Q: The target is the ATP synthase epsilon chain.

Target sequence: MLKIKIITKNKTIESNLEANSIIMPTTLGPAGVLNNHDNMVILLNVGIAVVECVNEKRKYLIKNGVCKILNNSITLLCDNCETKEEINIKQAKMDKEKYQKEVDQININKDEYQKSYKKLEEAKFKIMMMEN

Starting minibinder: DEEFVLFLEILKKLIKFFNKNGGGPDPEFKEEFEELLDEVERYAKNDEKLDEPIDDLRKDADEGDINYEAVDDFLAALFDVIEDKVEKDEEEE

Co-folded model of the target and the binder:
């Protein structure tokens, strides 16, 4: 049984969540963790972490961070983390439309493009969180 | 708040740094590594958990033979320091 902790700059999102598995967005692609995984520290990417609990699945929108796997303890330190209950779907849909227009601008410079693209990606993940 | 973000960025830089270099004896590796350790020490004043791991890594870097086990121990220690800072702030709310 995995024991999962999720921490952001403002608060602890999960302090001791028991789970059978977790799939996390890492910089090396999605990574699945089961019991008795090797110990490691790995970079997290933006995406949806899915925790398979005994009776339910829980989803967390992760916005970069670091994960430590030590024995069956998994701790995520995230720049930001949002649950389904924290997402404003109307705002996410508005953000998607807004940032899509920004990334489509003909004369947008590289730095502005990257910033808007990240915001667009986040909005898309927020919408994906709510569809399931 | 701002300390958490800064420490997490330093931890990310360290992980990227070690993934990239693989422990090769590059002179620029040592200089960049020492600068990162200096950043950790500036923000982790009075956190004794990091004193010995940092001293060990500085000795390894001076000898040109960085021990990966010591790196893993240091990263785990820094991770725990960051984690403790959030728990302490929550108690004060």
């Amino acid at each position: 049984m995995l024991k999962i902790k999720i921490i952001t700059k403002n608060k602890t999102i999960e302090s001791n969540l028991e789970a059978n598995s977790i799939i996390m967005p890492t910089t090396l692609g999605p990574a699945g963790v089961l019991n008795n995984h090797d110990n490691m520290v790995i970079l997290l990417n933006v995406g949806i972490a899915v925790v398979e609990c005994v009776n339910e699945k829980r989803k967390y929108l992760i916005k970069n961070g670091v994960c430590k796997i030590l024995n069956n303890s998994i701790t995520l330190l995230c720049d930001n983390c949002e649950t389904k209950e924290e997402i404003n779907i109307k705002q996410a849909k508005m953000d998607k439309e807004k940032y899509q227009k920004e990334v489509d601008q003909i004369n947008i410079n590289k730095d502005e493009y990257q910033k808007s693209y990240k915001k667009l990606e986040e909005a898309k993940f927020k919408i994906m969180m709510m569809e399931n | 708040d701002e300390e958490f973000v800064l420490f997490l960025e330093i931890l990310k830089k360290l992980i990227k740094f070690f993934n990239k270099n693989g422990g090769g004896p590059d002179p620029e590796f040592k200089e960049e590594f020492e600068e990162l350790l200096d950043e950790v020490e500036r923000y982790a004043k009075n956190d004794e958990k990091l004193d010995e791991p940092i001293d060990d890594l500085r000795k390894d870097a001076d000898e040109g033979d960085i021990n990966y086990e010591a790196v893993d121990d240091f990263l785990a220690a820094l991770f725990d320091v960051i984690e403790d800072k959030v728990e302490k702030d929550e108690e004060e709310e």

A: All structures and binding outcomes discussed here are computed predictions, not measurements.

Q: What happens with L11I+E90S?

A: The modelled interface deteriorates sharply. In the starting binder, Leu11 on helix 1 rests against target Val66, while Glu90 on helix 4 lies against target Lys11 and hydrogen-bonds to Thr12. Isoleucine branches closer to the backbone than leucine, and serine has far less reach than glutamate. The variant cannot be placed reliably on the target, and either change could be responsible. The starting design remains the parent sequence.

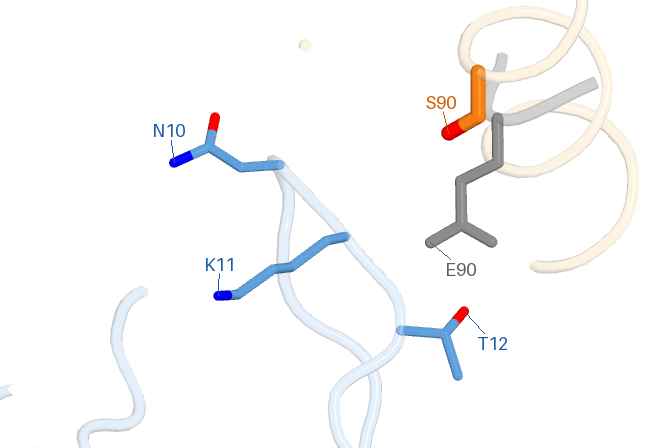
E90S beside target Asn10, Lys11 and Thr12, with the old side chain gray, the new one orange and target residues blue. In every panel, a dashed line is a polar contact in that particular model; the text goes by what most predictions agree on, which may be fewer bonds.

Q: How does F4L fare?

A: It is predicted to bind better. Binder Phe4, on helix 1, touches target Thr8, Lys9 and Leu77, whereas leucine keeps only Lys9. Elsewhere, binder Lys12 gains target Val66 as Leu8 loses it, and binder Val86 reaches target Lys9. The smaller side chain may let the helices settle more comfortably. F4L joins the parent sequence.

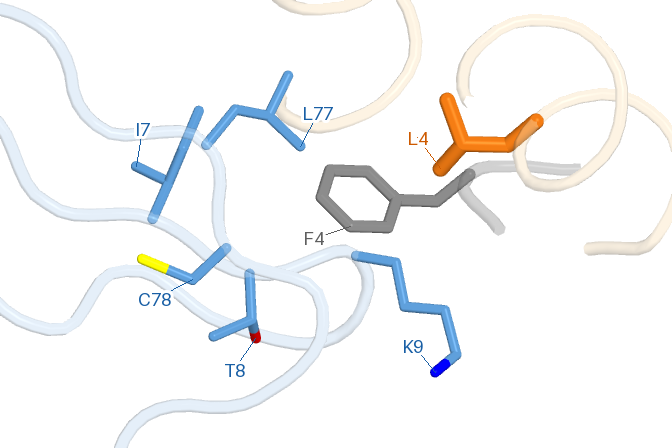
F4L with target Ile7, Thr8, Lys9, Leu77 and Cys78.

Q: And E87L?

A: Predicted binding is essentially unchanged. Binder Glu87, on helix 4, forms a salt bridge with target Lys5, while leucine only grazes target Thr12. The bridge seems dispensable, perhaps because binder Glu83 pairs with the same lysine. The change is not kept.

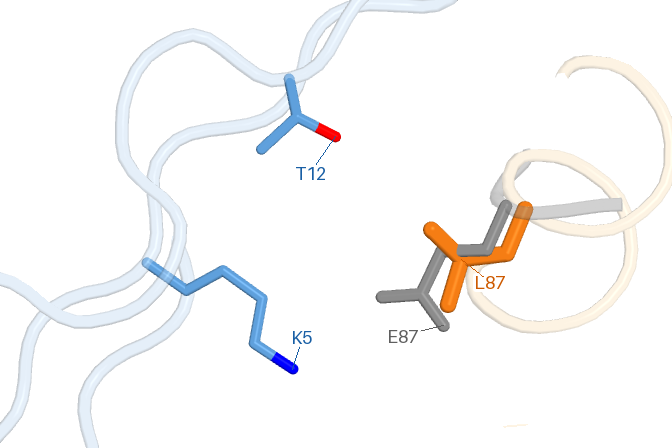
E87L with target Lys5 and Thr12.

Q: What does E83A do?

A: The modelled interface holds about level. Alanine gives up this helix 4 position's salt bridge to target Lys5 and only brushes target Ile7 and Leu77. Binder Glu87 is still available to the lysine, so one acidic partner may be enough. The parent sequence keeps Glu83.

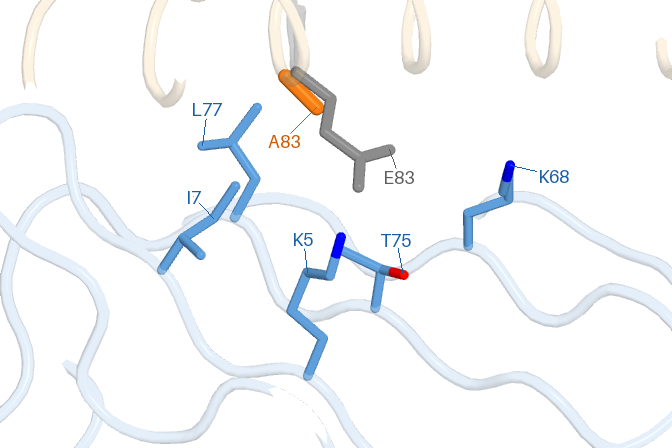
E83A with target Lys5, Ile7, Lys68, Thr75 and Leu77.

Q: What about E83D at the same position?

A: Predicted binding is greatly reduced, and no dependable bound arrangement emerges. Losing the bridge to target Lys5 cannot be the whole reason, since alanine loses it harmlessly. Aspartate may hold its charge too close to the target's hydrophobic Ile7 and Leu77, where the longer glutamate can reach past. It also favors helices less than either glutamate or alanine. Glu83 stays.

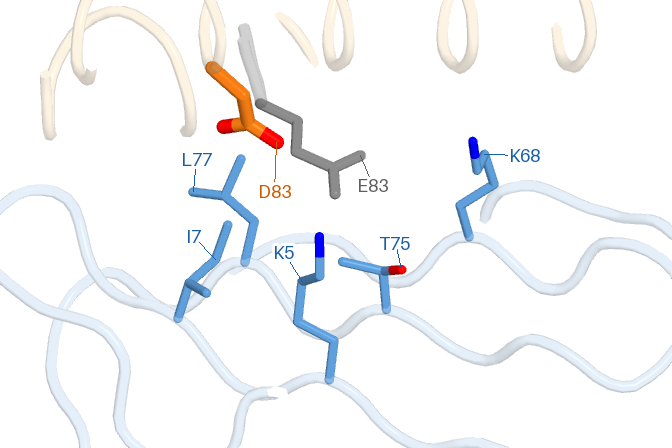
E83D laid onto the parent's pose, with target Lys5, Ile7, Lys68, Thr75 and Leu77.

Q: What comes of K16I+E87D?

A: This variant is predicted to bind about as well as the parent sequence. On binder helix 1, Ile16 leans on target Leu43 as Lys16 does, suggesting that the lysine's hydrocarbon stem supplies that contact. Binder Asp87 preserves the salt bridge with target Lys5. Neither change is carried forward.

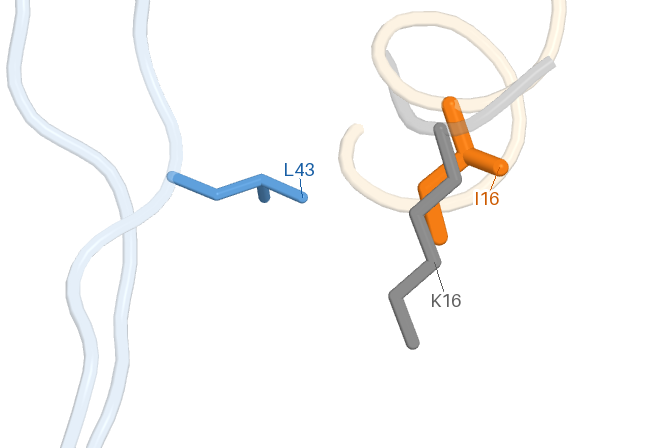
K16I with target Leu43.

Q: How does L8F+F79H turn out?

A: It is predicted to bind much worse. In the parent sequence, Leu8 on helix 1 touches target Leu77, and Phe79 on helix 4 spreads across target Val66, Cys67, Lys68, Thr75 and Leu77. Histidine puts a smaller, more polar ring on that largely nonpolar strand surface, while phenylalanine adds bulk at position 8. The variant has no trustworthy placement, and this pair alone cannot show which change is at fault. Both are dropped.

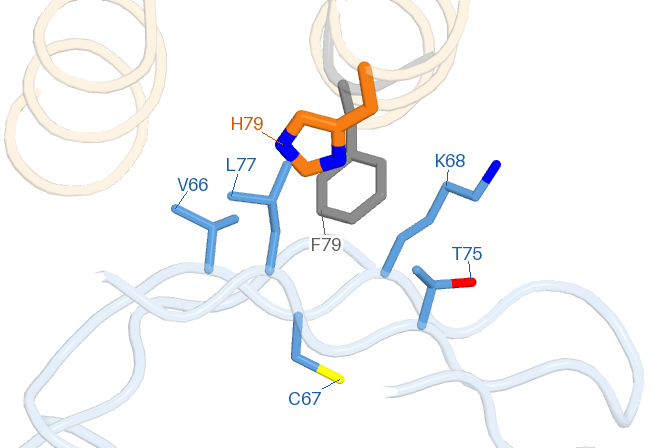
F79H laid onto the parent's pose, with target Val66, Cys67, Lys68, Thr75 and Leu77.

Q: And L75Y+F79Y?

A: The modelled interface deteriorates severely, leaving the binder's position uncertain. Both changes are on helix 4, where Leu75 normally meets target Val41 and Phe79 covers the patch around target Val66 and Leu77. Tyrosine is much bulkier than leucine, and at either site it brings a hydroxyl that may be buried without a partner. The two effects cannot be separated, and the parent sequence stands.

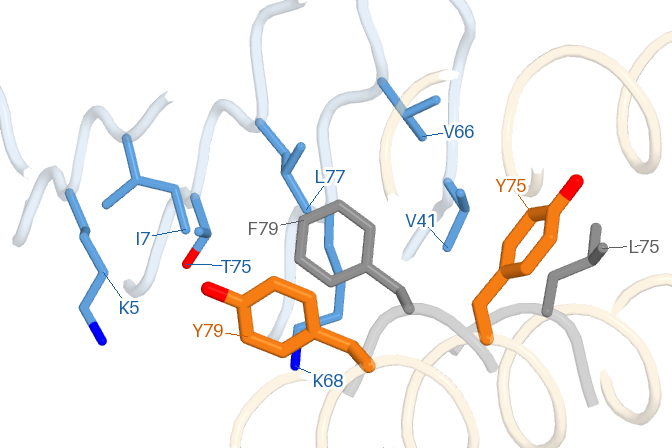
F79Y and L75Y laid onto the parent's pose, with target Lys5, Ile7, Val41, Val66, Lys68, Thr75 and Leu77.

Q: What is the result of V86T?

A: Predicted binding is reduced. Binder Val86, on helix 4, lies against target Lys9, whereas threonine meets target Ile7 instead. Binder Leu4 also loses target Lys9, and binder Leu8 trades target Leu77 for Val66. Threonine has nearly valine's shape with a hydroxyl in place of a methyl, so the site probably prefers a nonpolar group. Val86 is retained.

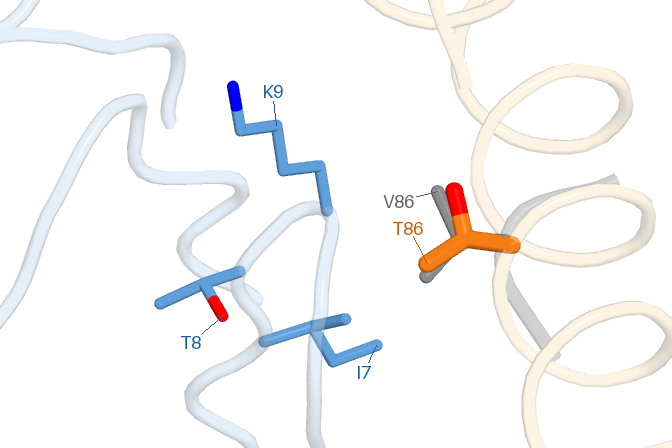
V86T with target Ile7, Thr8 and Lys9.

Q: How about E90I?

A: The modelled interface improves. Binder Glu90's hydrogen bonds to target Thr12 disappear, and isoleucine sits against target Asn10 and Lys11. Binder Leu8 also regains target Val66, while Leu4 slips away from target Lys9. Nonpolar contact with this loop and strand edge seems worth more than exposed hydrogen bonds, which compete with water. Serine, tried earlier alongside L11I, offers little such surface. E90I enters the parent sequence.

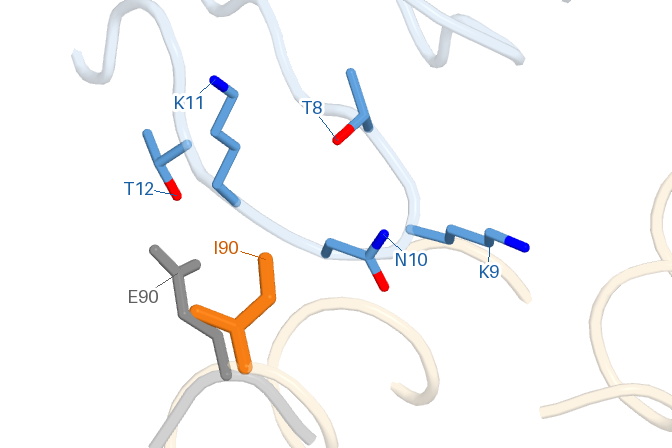
E90I with target Thr8, Lys9, Asn10, Lys11 and Thr12.

Q: What happens with L4R+D80Y?

A: The variant is predicted to bind worse. Binder Arg4 only skims target Lys9, as Leu4 now does, but brings a like charge near it. On helix 4, Tyr80 replaces Asp80's salt bridge to target Lys68 with a glancing contact, although binder Glu83 picks up a bridge to that lysine. Either the added positive charge or the lost acid could account for the decline. Neither change is kept.

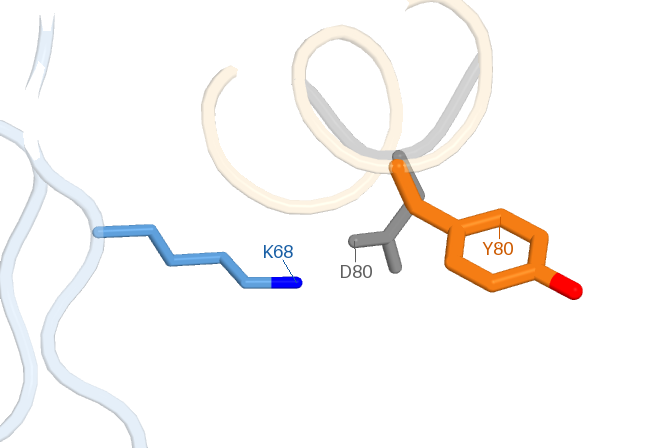
D80Y with target Lys68.

Q: And E93P?

A: Predicted binding stays about the same. Position 93 is the binder's C-terminal residue, beyond helix 4, and neither glutamate nor proline makes a lasting contact with the target. Proline probably has little structure to disturb there. The parent sequence is unaltered.

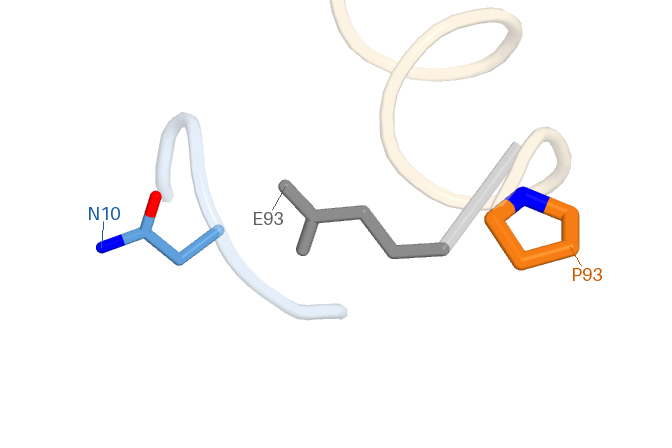
E93P with target Asn10.

Q: What does L8F do by itself?

A: The modelled interface is about as good as before. Binder Phe8 keeps leucine's contacts with target Val66 and Leu77 and extends to Gly65, but binder Lys12 loses Gly65 and Val66. The ring seems to take over surface that was already covered. This tolerance points to F79H as the likelier problem in L8F+F79H, though the parent sequence has changed since then. L8F is not adopted here.

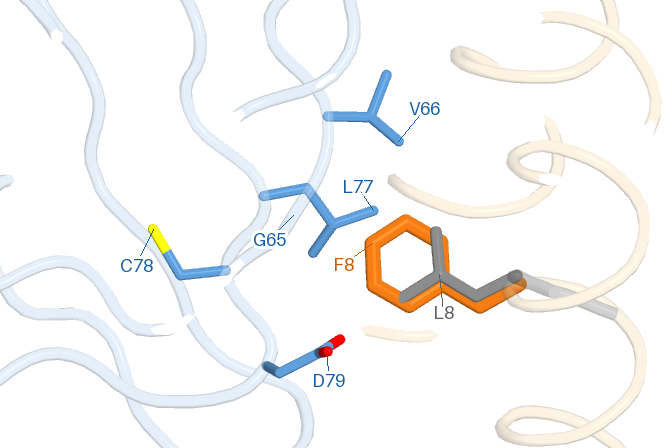
L8F with target Gly65, Val66, Leu77, Cys78 and Asp79.

Q: How does N19E fare?

A: There is no appreciable change in predicted binding. Binder Asn19, on helix 1, has no consistent target contact. The longer glutamate reaches target Leu28, while binder Leu8 loses target Val66, so the gain and loss may offset each other. Asn19 stays.

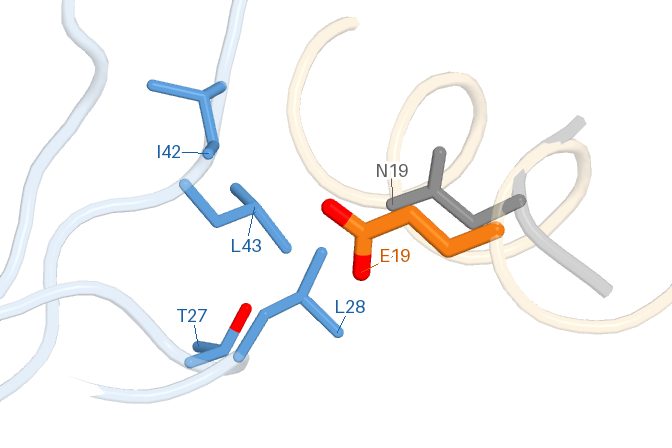
N19E with target Thr27, Leu28, Ile42 and Leu43.

Q: What about L8F+E87D?

A: Predicted binding is again roughly unchanged. Binder Phe8 covers target Gly65, Val66 and Leu77, displacing Lys12 from the first two, and binder Asp87 maintains the bridge to target Lys5. Binder Val86 gains target Ile7 as Ile82 loses target Leu77. The contacts appear merely redistributed, and the parent sequence stays as it is.

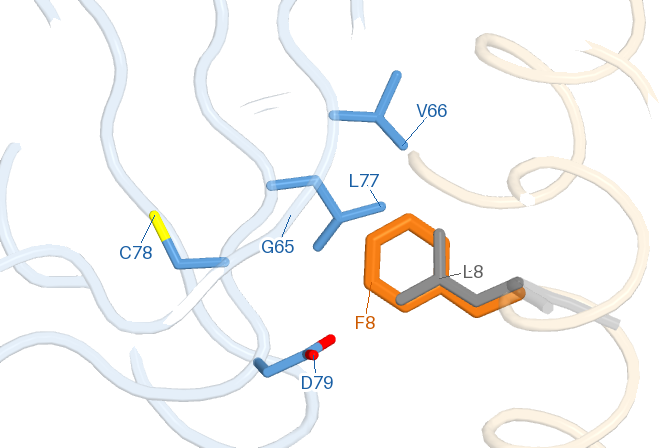
L8F, from the variant with E87D, with target Gly65, Val66, Leu77, Cys78 and Asp79.

Q: And L8F+E93Q?

A: This pair is predicted to bind better. Binder Phe8 again adds target Gly65 to Val66 and Leu77, while binder Lys12 loses Gly65 and Val66 and binder Ile82 loses Leu77. At the binder's tail, Gln93 hydrogen-bonds to the backbone of target Asn10, where glutamate has no steady contact. Glutamine's amide can donate a hydrogen bond, which the side chains of glutamate and proline cannot. Since L8F alone is neutral, the new bond plausibly tips the balance, but E93Q is not tested alone and the gain may need both. Both are carried forward.

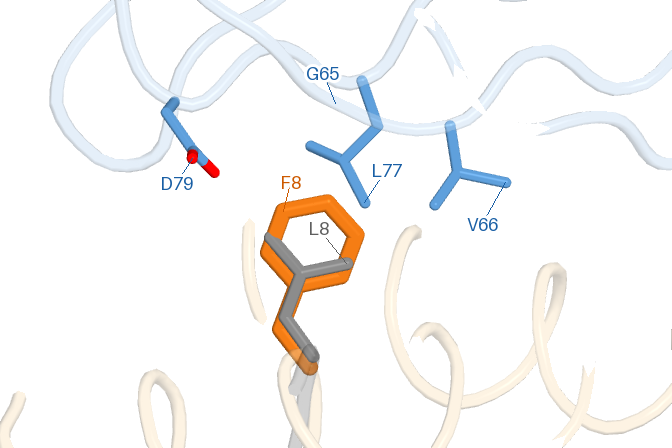
L8F, from the variant with E93Q, with target Gly65, Val66, Leu77 and Asp79.

Q: Which design is best overall?

A: The one carrying F4L+L8F+E90I+E93Q, which is predicted to bind far better than the starting design and has a confidently modelled interface.

Final sequence: DEELVLFFEILKKLIKFFNKNGGGPDPEFKEEFEELLDEVERYAKNDEKLDEPIDDLRKDADEGDINYEAVDDFLAALFDVIEDKVEKDIEEQ

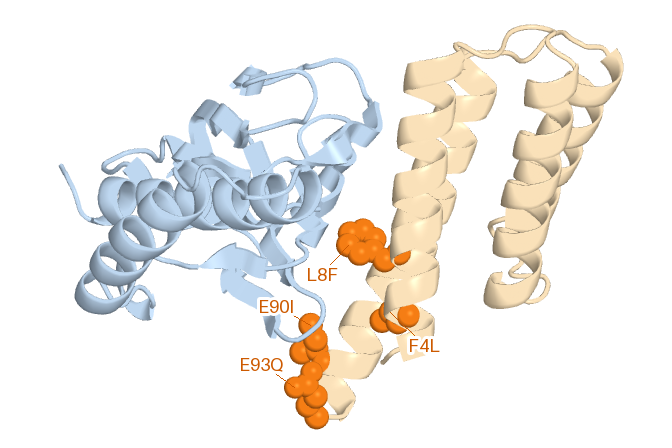
The final complex, with the target pale blue, the binder pale orange and side chains that differ from the start as orange spheres.

Q: What does this target want from a binder?

A: The predictions favor nonpolar side chains from helices 1 and 4 covering the target's strands at Val41, Leu43, Val66 and Leu77. Binder Phe79 makes the broadest contact, supported by Leu11, Ile15, Leu75 and either leucine or phenylalanine at position 8. Toward the target loop at Lys9 and Asn10, they favor leucine over phenylalanine at binder position 4, valine at 86, isoleucine at 90 and, together with Phe8, glutamine at 93.

Around this core, binder Lys12 pairs with target Asp79, binder Asp80 with target Lys68, and binder Glu83 and Glu87 with target Lys5. Either glutamate can give way to a nonpolar residue with little predicted cost, and binder positions 16 and 19 also appear tolerant.

The clearest things to avoid are aspartate at binder position 83 and threonine at 86. The predictions also disfavor L11I+E90S, L4R+D80Y and both variants that put a more polar ring at position 79, though those changes are seen only in pairs.